# Reading a Nanobody Interface on a Toxin-Like Protein

The target is a small protein, possibly a single domain, with weak similarity to a bacterial toxin. Its binding site spans strands, helical surfaces and loops, including the N-terminus.

Target sequence: MEFNWSDDKNNLLLELRNVCFEDVVTSISNGKLLNIEKNPSKNFDNQYCLVVEISHYVYVVPFIKDKDLFFLKTIFPSRKQTKKYLGG

Starting nanobody (VHH): QVQLVESGGGMVQPGGSLRLSCAASGFTFRKTVMHWVRRAPGKGPEWVSTINEGGGFTSYADSVEGRFTISRDNAKNTLYLQMNSLKPEDTALYYCAKLAFGGQRGRPDYWGQGTQVTVSS

Every structure and every effect on binding described here is computed, not measured. Residues are numbered sequentially along each chain, without an antibody numbering scheme. All substitutions are in the nanobody, and each variant is compared with the template, meaning the best design so far. The template changes only where stated.

## CDR1 and CDR2 at the target's strands

What does Val33→Tyr do in CDR1, where valine rests against the target's Leu33, Asn35 and Ile36? It is predicted to diminish binding sharply. No reliable bound structure emerges, perhaps because the ring outgrows the space that valine fills.

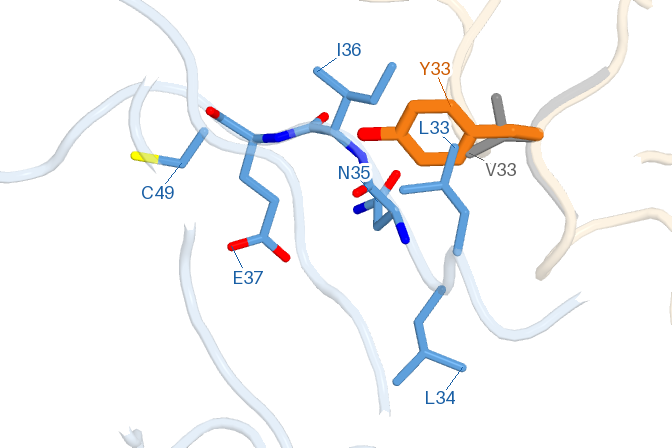
Val33→Tyr overlaid on the template's pose, with the old side chain gray, the new one orange and target residues, including Leu33, Asn35 and Ile36, blue. Only one of the repeated predictions is pictured each time, with dashes for its possible hydrogen bonds; only those that persist from model to model count as bonds in the text.

Gly56 in CDR2 only grazes the target's Tyr48, so how does Gly56→Phe fare? Predicted binding is greatly diminished, and the complex cannot be modelled with confidence. The loop may need glycine's small size or backbone freedom.

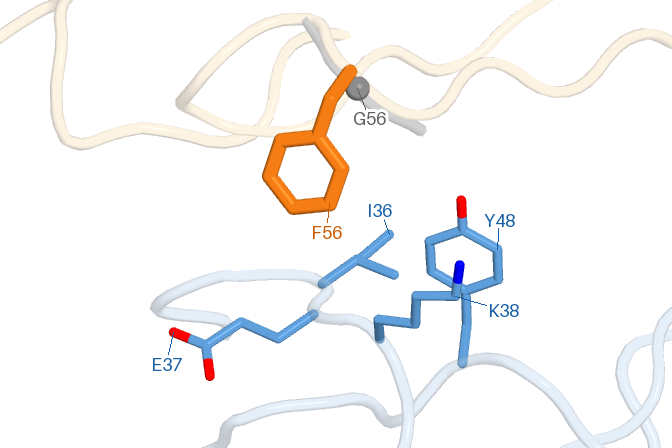
Gly56→Phe overlaid on the template's pose near target Ile36 and Tyr48.

What follows from Ser59→Trp, which replaces a CDR2 serine that touches and hydrogen-bonds to the target's Lys65? Binding is predicted to diminish steeply. The variant finds no dependable placement, and the bulky indole plausibly crowds the lysine.

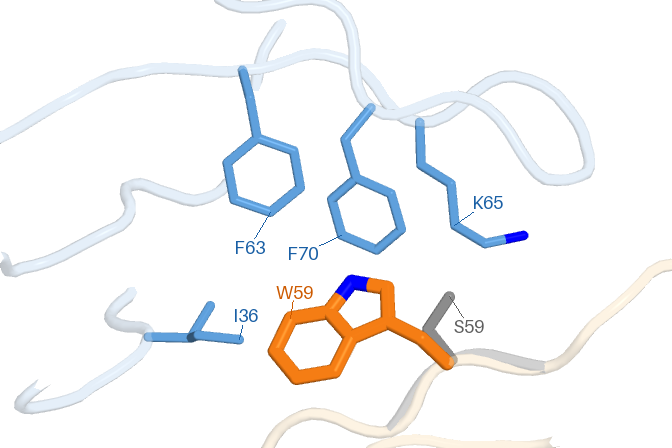
Ser59→Trp overlaid on the template's pose near target Phe63, Lys65 and Phe70.

## The target's N-terminus and strand face

Gly103 in CDR3 lightly brushes the target's Met1. What is the effect of Gly103→Lys? It is predicted to diminish binding. The bound arrangement is uncertain, but a long, charged side chain may fit poorly here or alter the loop's shape.

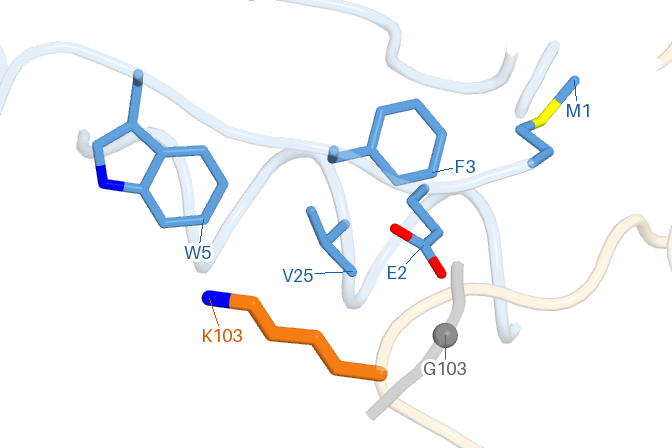
Gly103→Lys overlaid on the template's pose near target Met1, Glu2 and Phe3.

How does Phe57→Val fare in CDR2, where the ring lies against the target's Ile36, Tyr48 and Phe63? Modelled binding diminishes severely, with no trustworthy pose. Valine is probably too short to cover this hydrophobic, partly aromatic patch.

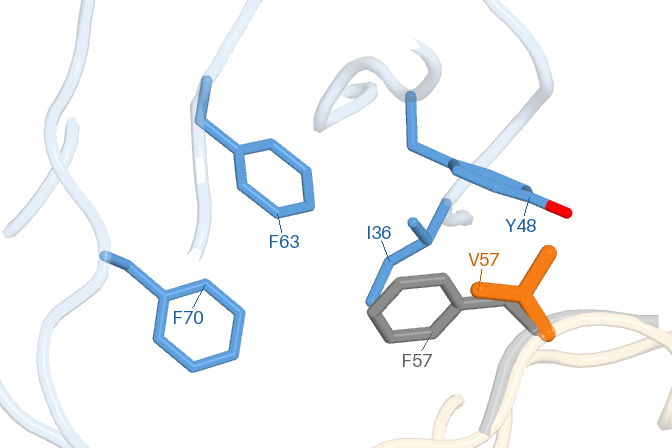
Phe57→Val overlaid on the template's pose near target Ile36, Tyr48 and Phe63.

Thr50 in CDR2 makes only glancing contact with the target's Met1 and Ile36. What does Thr50→Phe bring? Binding is predicted to diminish greatly, and the nanobody's position becomes unclear. A light contact evidently need not mean there is room for a ring.

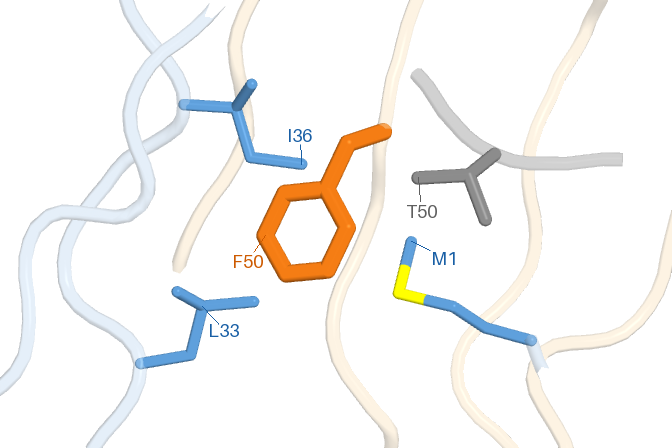
Thr50→Phe beside target Met1, Leu33 and Ile36.

In CDR2, Glu53 leans on the target's Asn35, hydrogen-bonds to it through the nanobody backbone, and also hydrogen-bonds to target Tyr85. What happens with Glu53→Gly? The substitution is predicted to diminish binding. No clear pose results, and lost side-chain contacts or a floppier loop could be responsible.

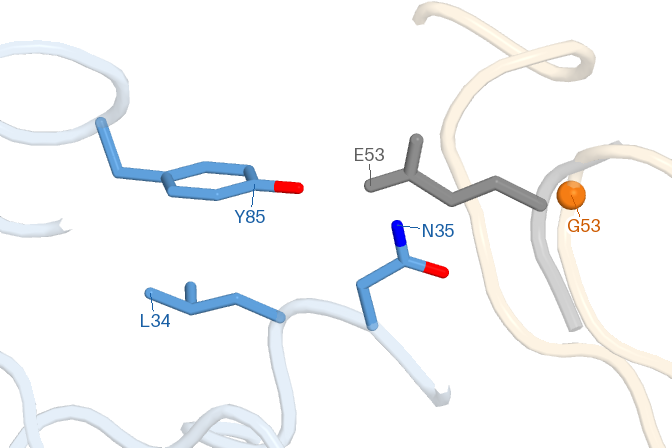
Glu53→Gly beside target Leu34, Asn35 and Tyr85.

## Along CDR3

Ala100 sits against the target's Met1, so what does Ala100→Met do? Computed binding diminishes. The new contacts cannot be assigned reliably, though the space beside Met1 may suit only a short side chain.

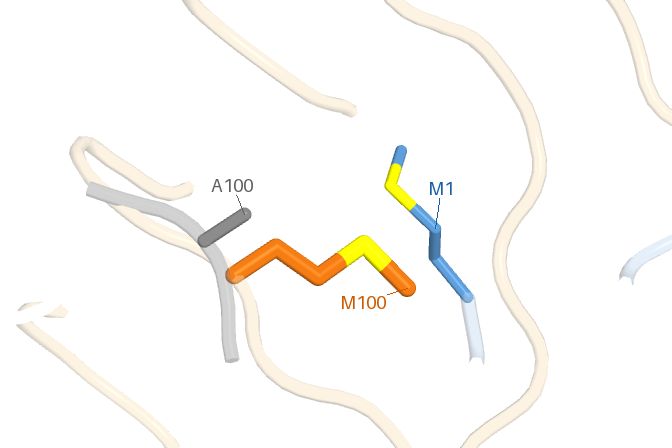
Ala100→Met beside target Met1.

How does Arg105→Gln turn out, given that this arginine has no lasting contact with the target? It is predicted to diminish binding drastically, leaving no convincing complex. Direct contacts do not explain this, although the arginine might support CDR3's shape.

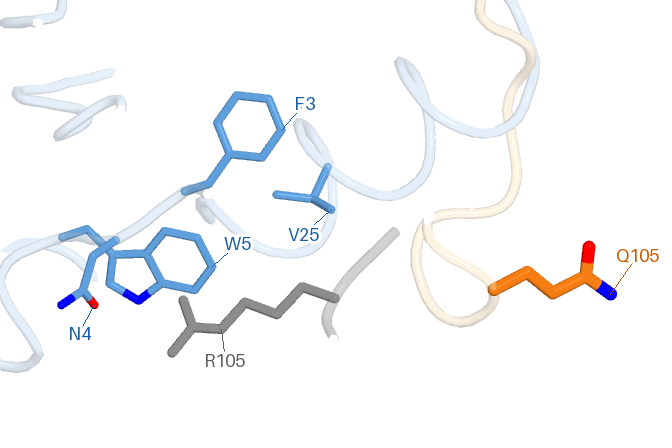
Arg105→Gln overlaid on the template's pose near target Phe3, Trp5 and Val25.

Phe101 just skims the target's Met1. What comes of Phe101→Val? Predicted binding is heavily diminished, and the pose is unresolved. So faint a contact hardly accounts for the loss, but the ring may reach nearby hydrophobic surface that valine cannot.

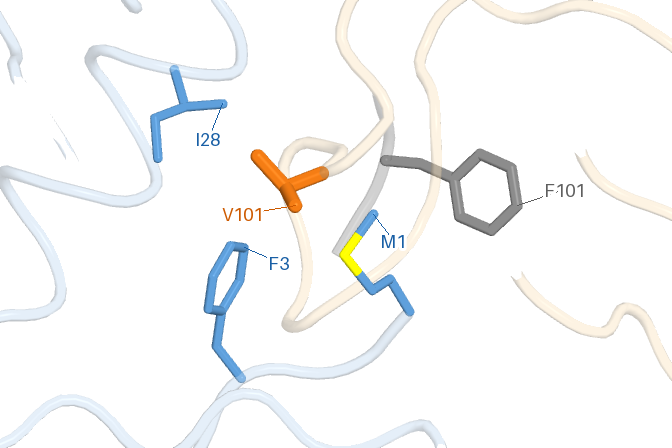
Phe101→Val beside target Met1, Phe3 and Ile28.

What about Leu99→Thr, where leucine lies over the target's Gly31? Binding is predicted to diminish, so the starting design remains the template. No firm pose is obtained, and the shorter, more polar threonine probably covers this surface less well.

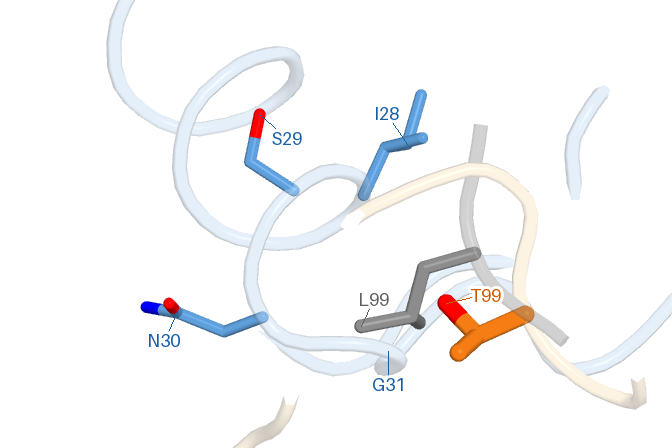
Leu99→Thr beside target Ser29, Asn30 and Gly31.

## CDR2 from target Asn35 to Lys65

What does Glu53→Arg do, reversing the charge of the residue that meets the target's Asn35 and Tyr85? It is predicted to boost binding strongly, and this variant becomes the template. Arginine keeps the packing and backbone hydrogen bond with Asn35, adds a hydrogen bond to the backbone of target Leu34, and rests against Tyr85 instead of bonding to it. Elsewhere, the nanobody's Val33 loses touch with target Ile36. The gain could reflect either the new contacts or the removal of glutamate's negative charge.

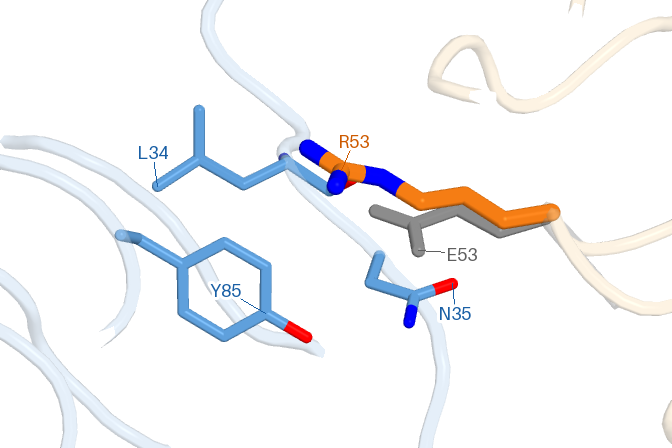
Glu53→Arg beside target Leu34, Asn35 and Tyr85.

With Arg53 now engaging the target's Leu34, Asn35 and Tyr85, how does Arg53→Leu compare? Predicted binding is essentially unchanged, and the template keeps arginine. Leucine retains the packing and backbone hydrogen bond with Asn35 but gives up Leu34 and Tyr85. Taken with the glycine variant, this suggests that the position needs a non-acidic side chain against Asn35 more than it needs a positive charge.

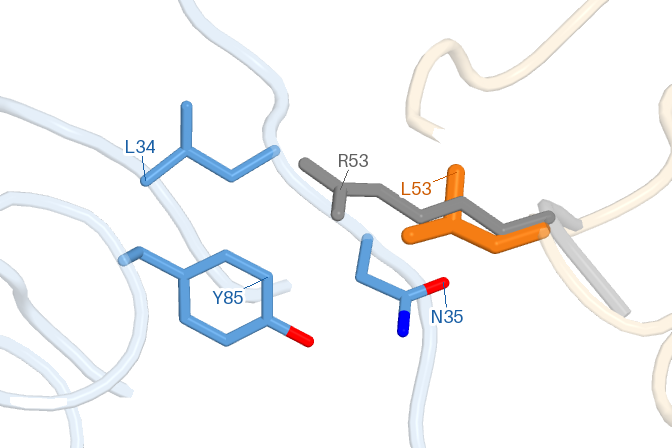
Arg53→Leu beside target Leu34, Asn35 and Tyr85.

What results from Phe57→Ile, at the ring that meets the target's Ile36, Tyr48 and Phe63? Binding is predicted to diminish sharply, with no credible bound structure. Since isoleucine and valine both fare poorly, hydrophobicity alone seems insufficient, and the ring's reach and flat shape probably matter.

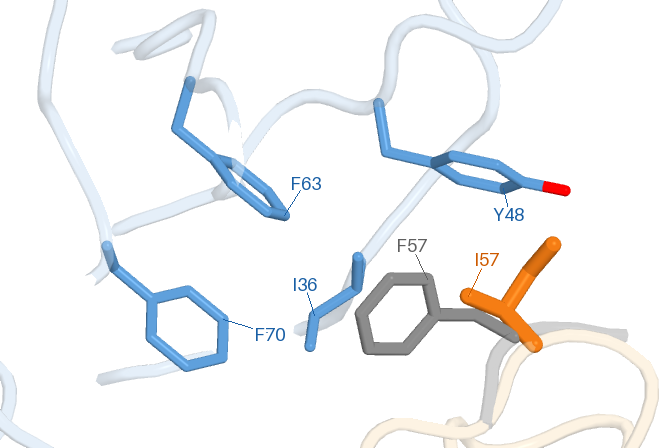
Phe57→Ile overlaid on the template's pose near target Ile36, Tyr48 and Phe63.

In this template, Ser59 simply rests against the target's Lys65. How does Ser59→Asp fare? It is predicted to diminish binding greatly, even though aspartate keeps that contact and forms a salt bridge with the lysine. The nanobody's Gly56 gains a backbone hydrogen bond to target Tyr48, but framework Trp47 loses contact with target Lys65 and Phe70, and framework Asp62 presses against the like-charged target Asp68. Lost packing and charge repulsion may outweigh the new bonds.

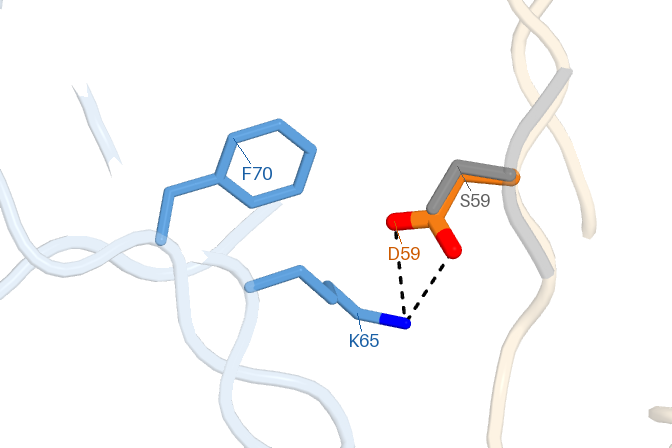
Ser59→Asp beside target Lys65 and Phe70.

## CDR3 and the target's helix

Leu99 touches the target's Ser29 in the current template, so what does Leu99→Ile do? It is predicted to boost binding and joins Arg53 in the template. Isoleucine contacts both Ser29 and Gly31 of the target, while the nanobody's Phe101 loses contact with target Phe3. Branching near the backbone may improve the fit, provided the side chain stays large and nonpolar, as the similarly branched threonine does not.

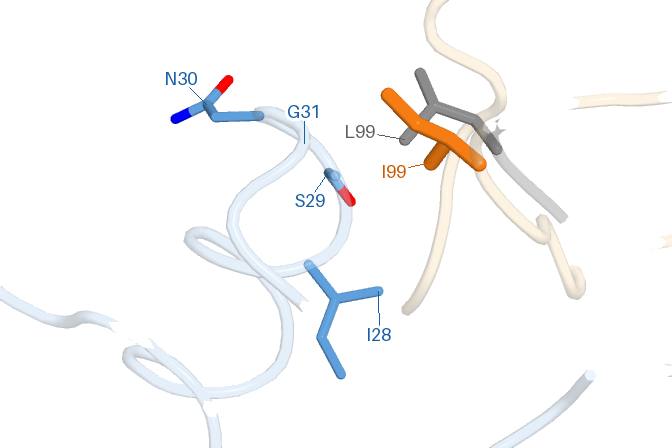
Leu99→Ile beside target Ile28, Ser29 and Gly31.

What is the effect of Gln104→Asn, which shortens a side chain with no persistent target contact? Predicted binding gets a boost, and the substitution is carried forward. Asparagine makes no stable contact either, but the nanobody's Phe101 gains contacts with target Phe3, Val25 and Ile28. The benefit is probably indirect, through a loop shape that seats the ring better.

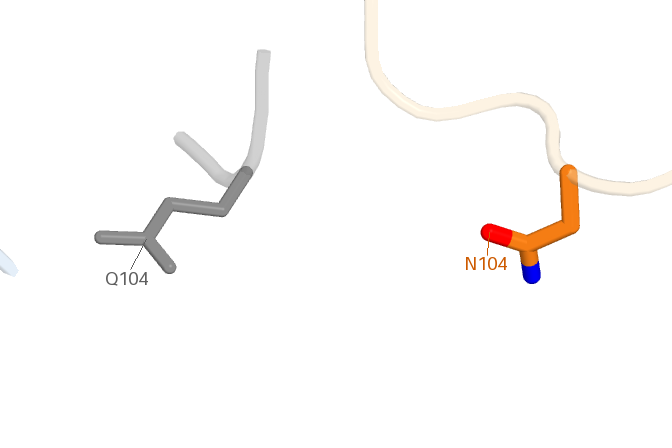
Gln104→Asn, with the earlier nanobody overlaid on the new pose and no target residue close enough to draw.

## The whole interface

The best design of the series combines Glu53→Arg, Leu99→Ile and Gln104→Asn. Together they are predicted to boost binding greatly over the start, and the interface is modelled with confidence.

Final nanobody: QVQLVESGGGMVQPGGSLRLSCAASGFTFRKTVMHWVRRAPGKGPEWVSTINRGGGFTSYADSVEGRFTISRDNAKNTLYLQMNSLKPEDTALYYCAKIAFGGNRGRPDYWGQGTQVTVSS

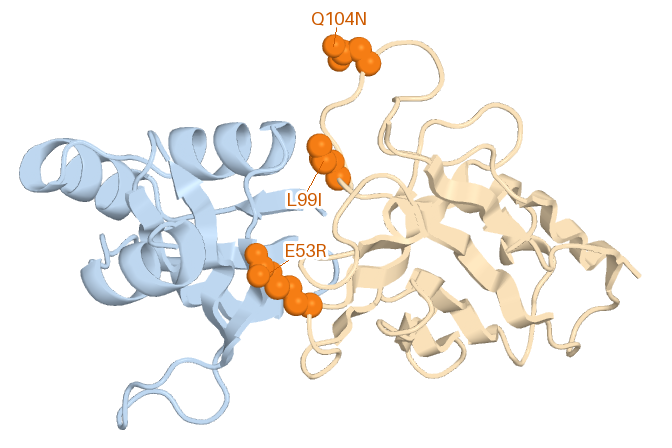
The final complex, with the target pale blue, the nanobody pale orange and the side chains that differ from the start as orange spheres.

Along the target's strands, the predictions favor an aromatic ring at nanobody position 57, against Ile36, Tyr48 and Phe63, and a sizeable, non-acidic side chain such as arginine or leucine at 53, against Asn35. Nearby, the nanobody's compact Val33 meets target Leu33 and Asn35, and its Asn52 hydrogen-bonds to the backbone of target Ile36. The framework contributes too: Trp47 covers target Met1, Lys65 and Phe70, while Tyr60 and Asp62 make backbone hydrogen bonds to target Lys65 and Asp68, respectively.

In CDR3, the predictions favor isoleucine at 99 over target Ser29 and Gly31, a small alanine at 100, and phenylalanine at 101 against target Met1, Phe3, Val25, Ile28 and Ser29. The nanobody's Asn104 and Arg105 are preferred despite lacking stable contacts of their own.

The predictions argue against bulky replacements at nanobody positions 33, 50, 56, 59, 100 and 103, against removing the rings at 57 and 101, and against a short polar residue at 99. They also disfavor glycine or glutamate at 53 and aspartate at 59, where a salt bridge comes with a poorer fit around it.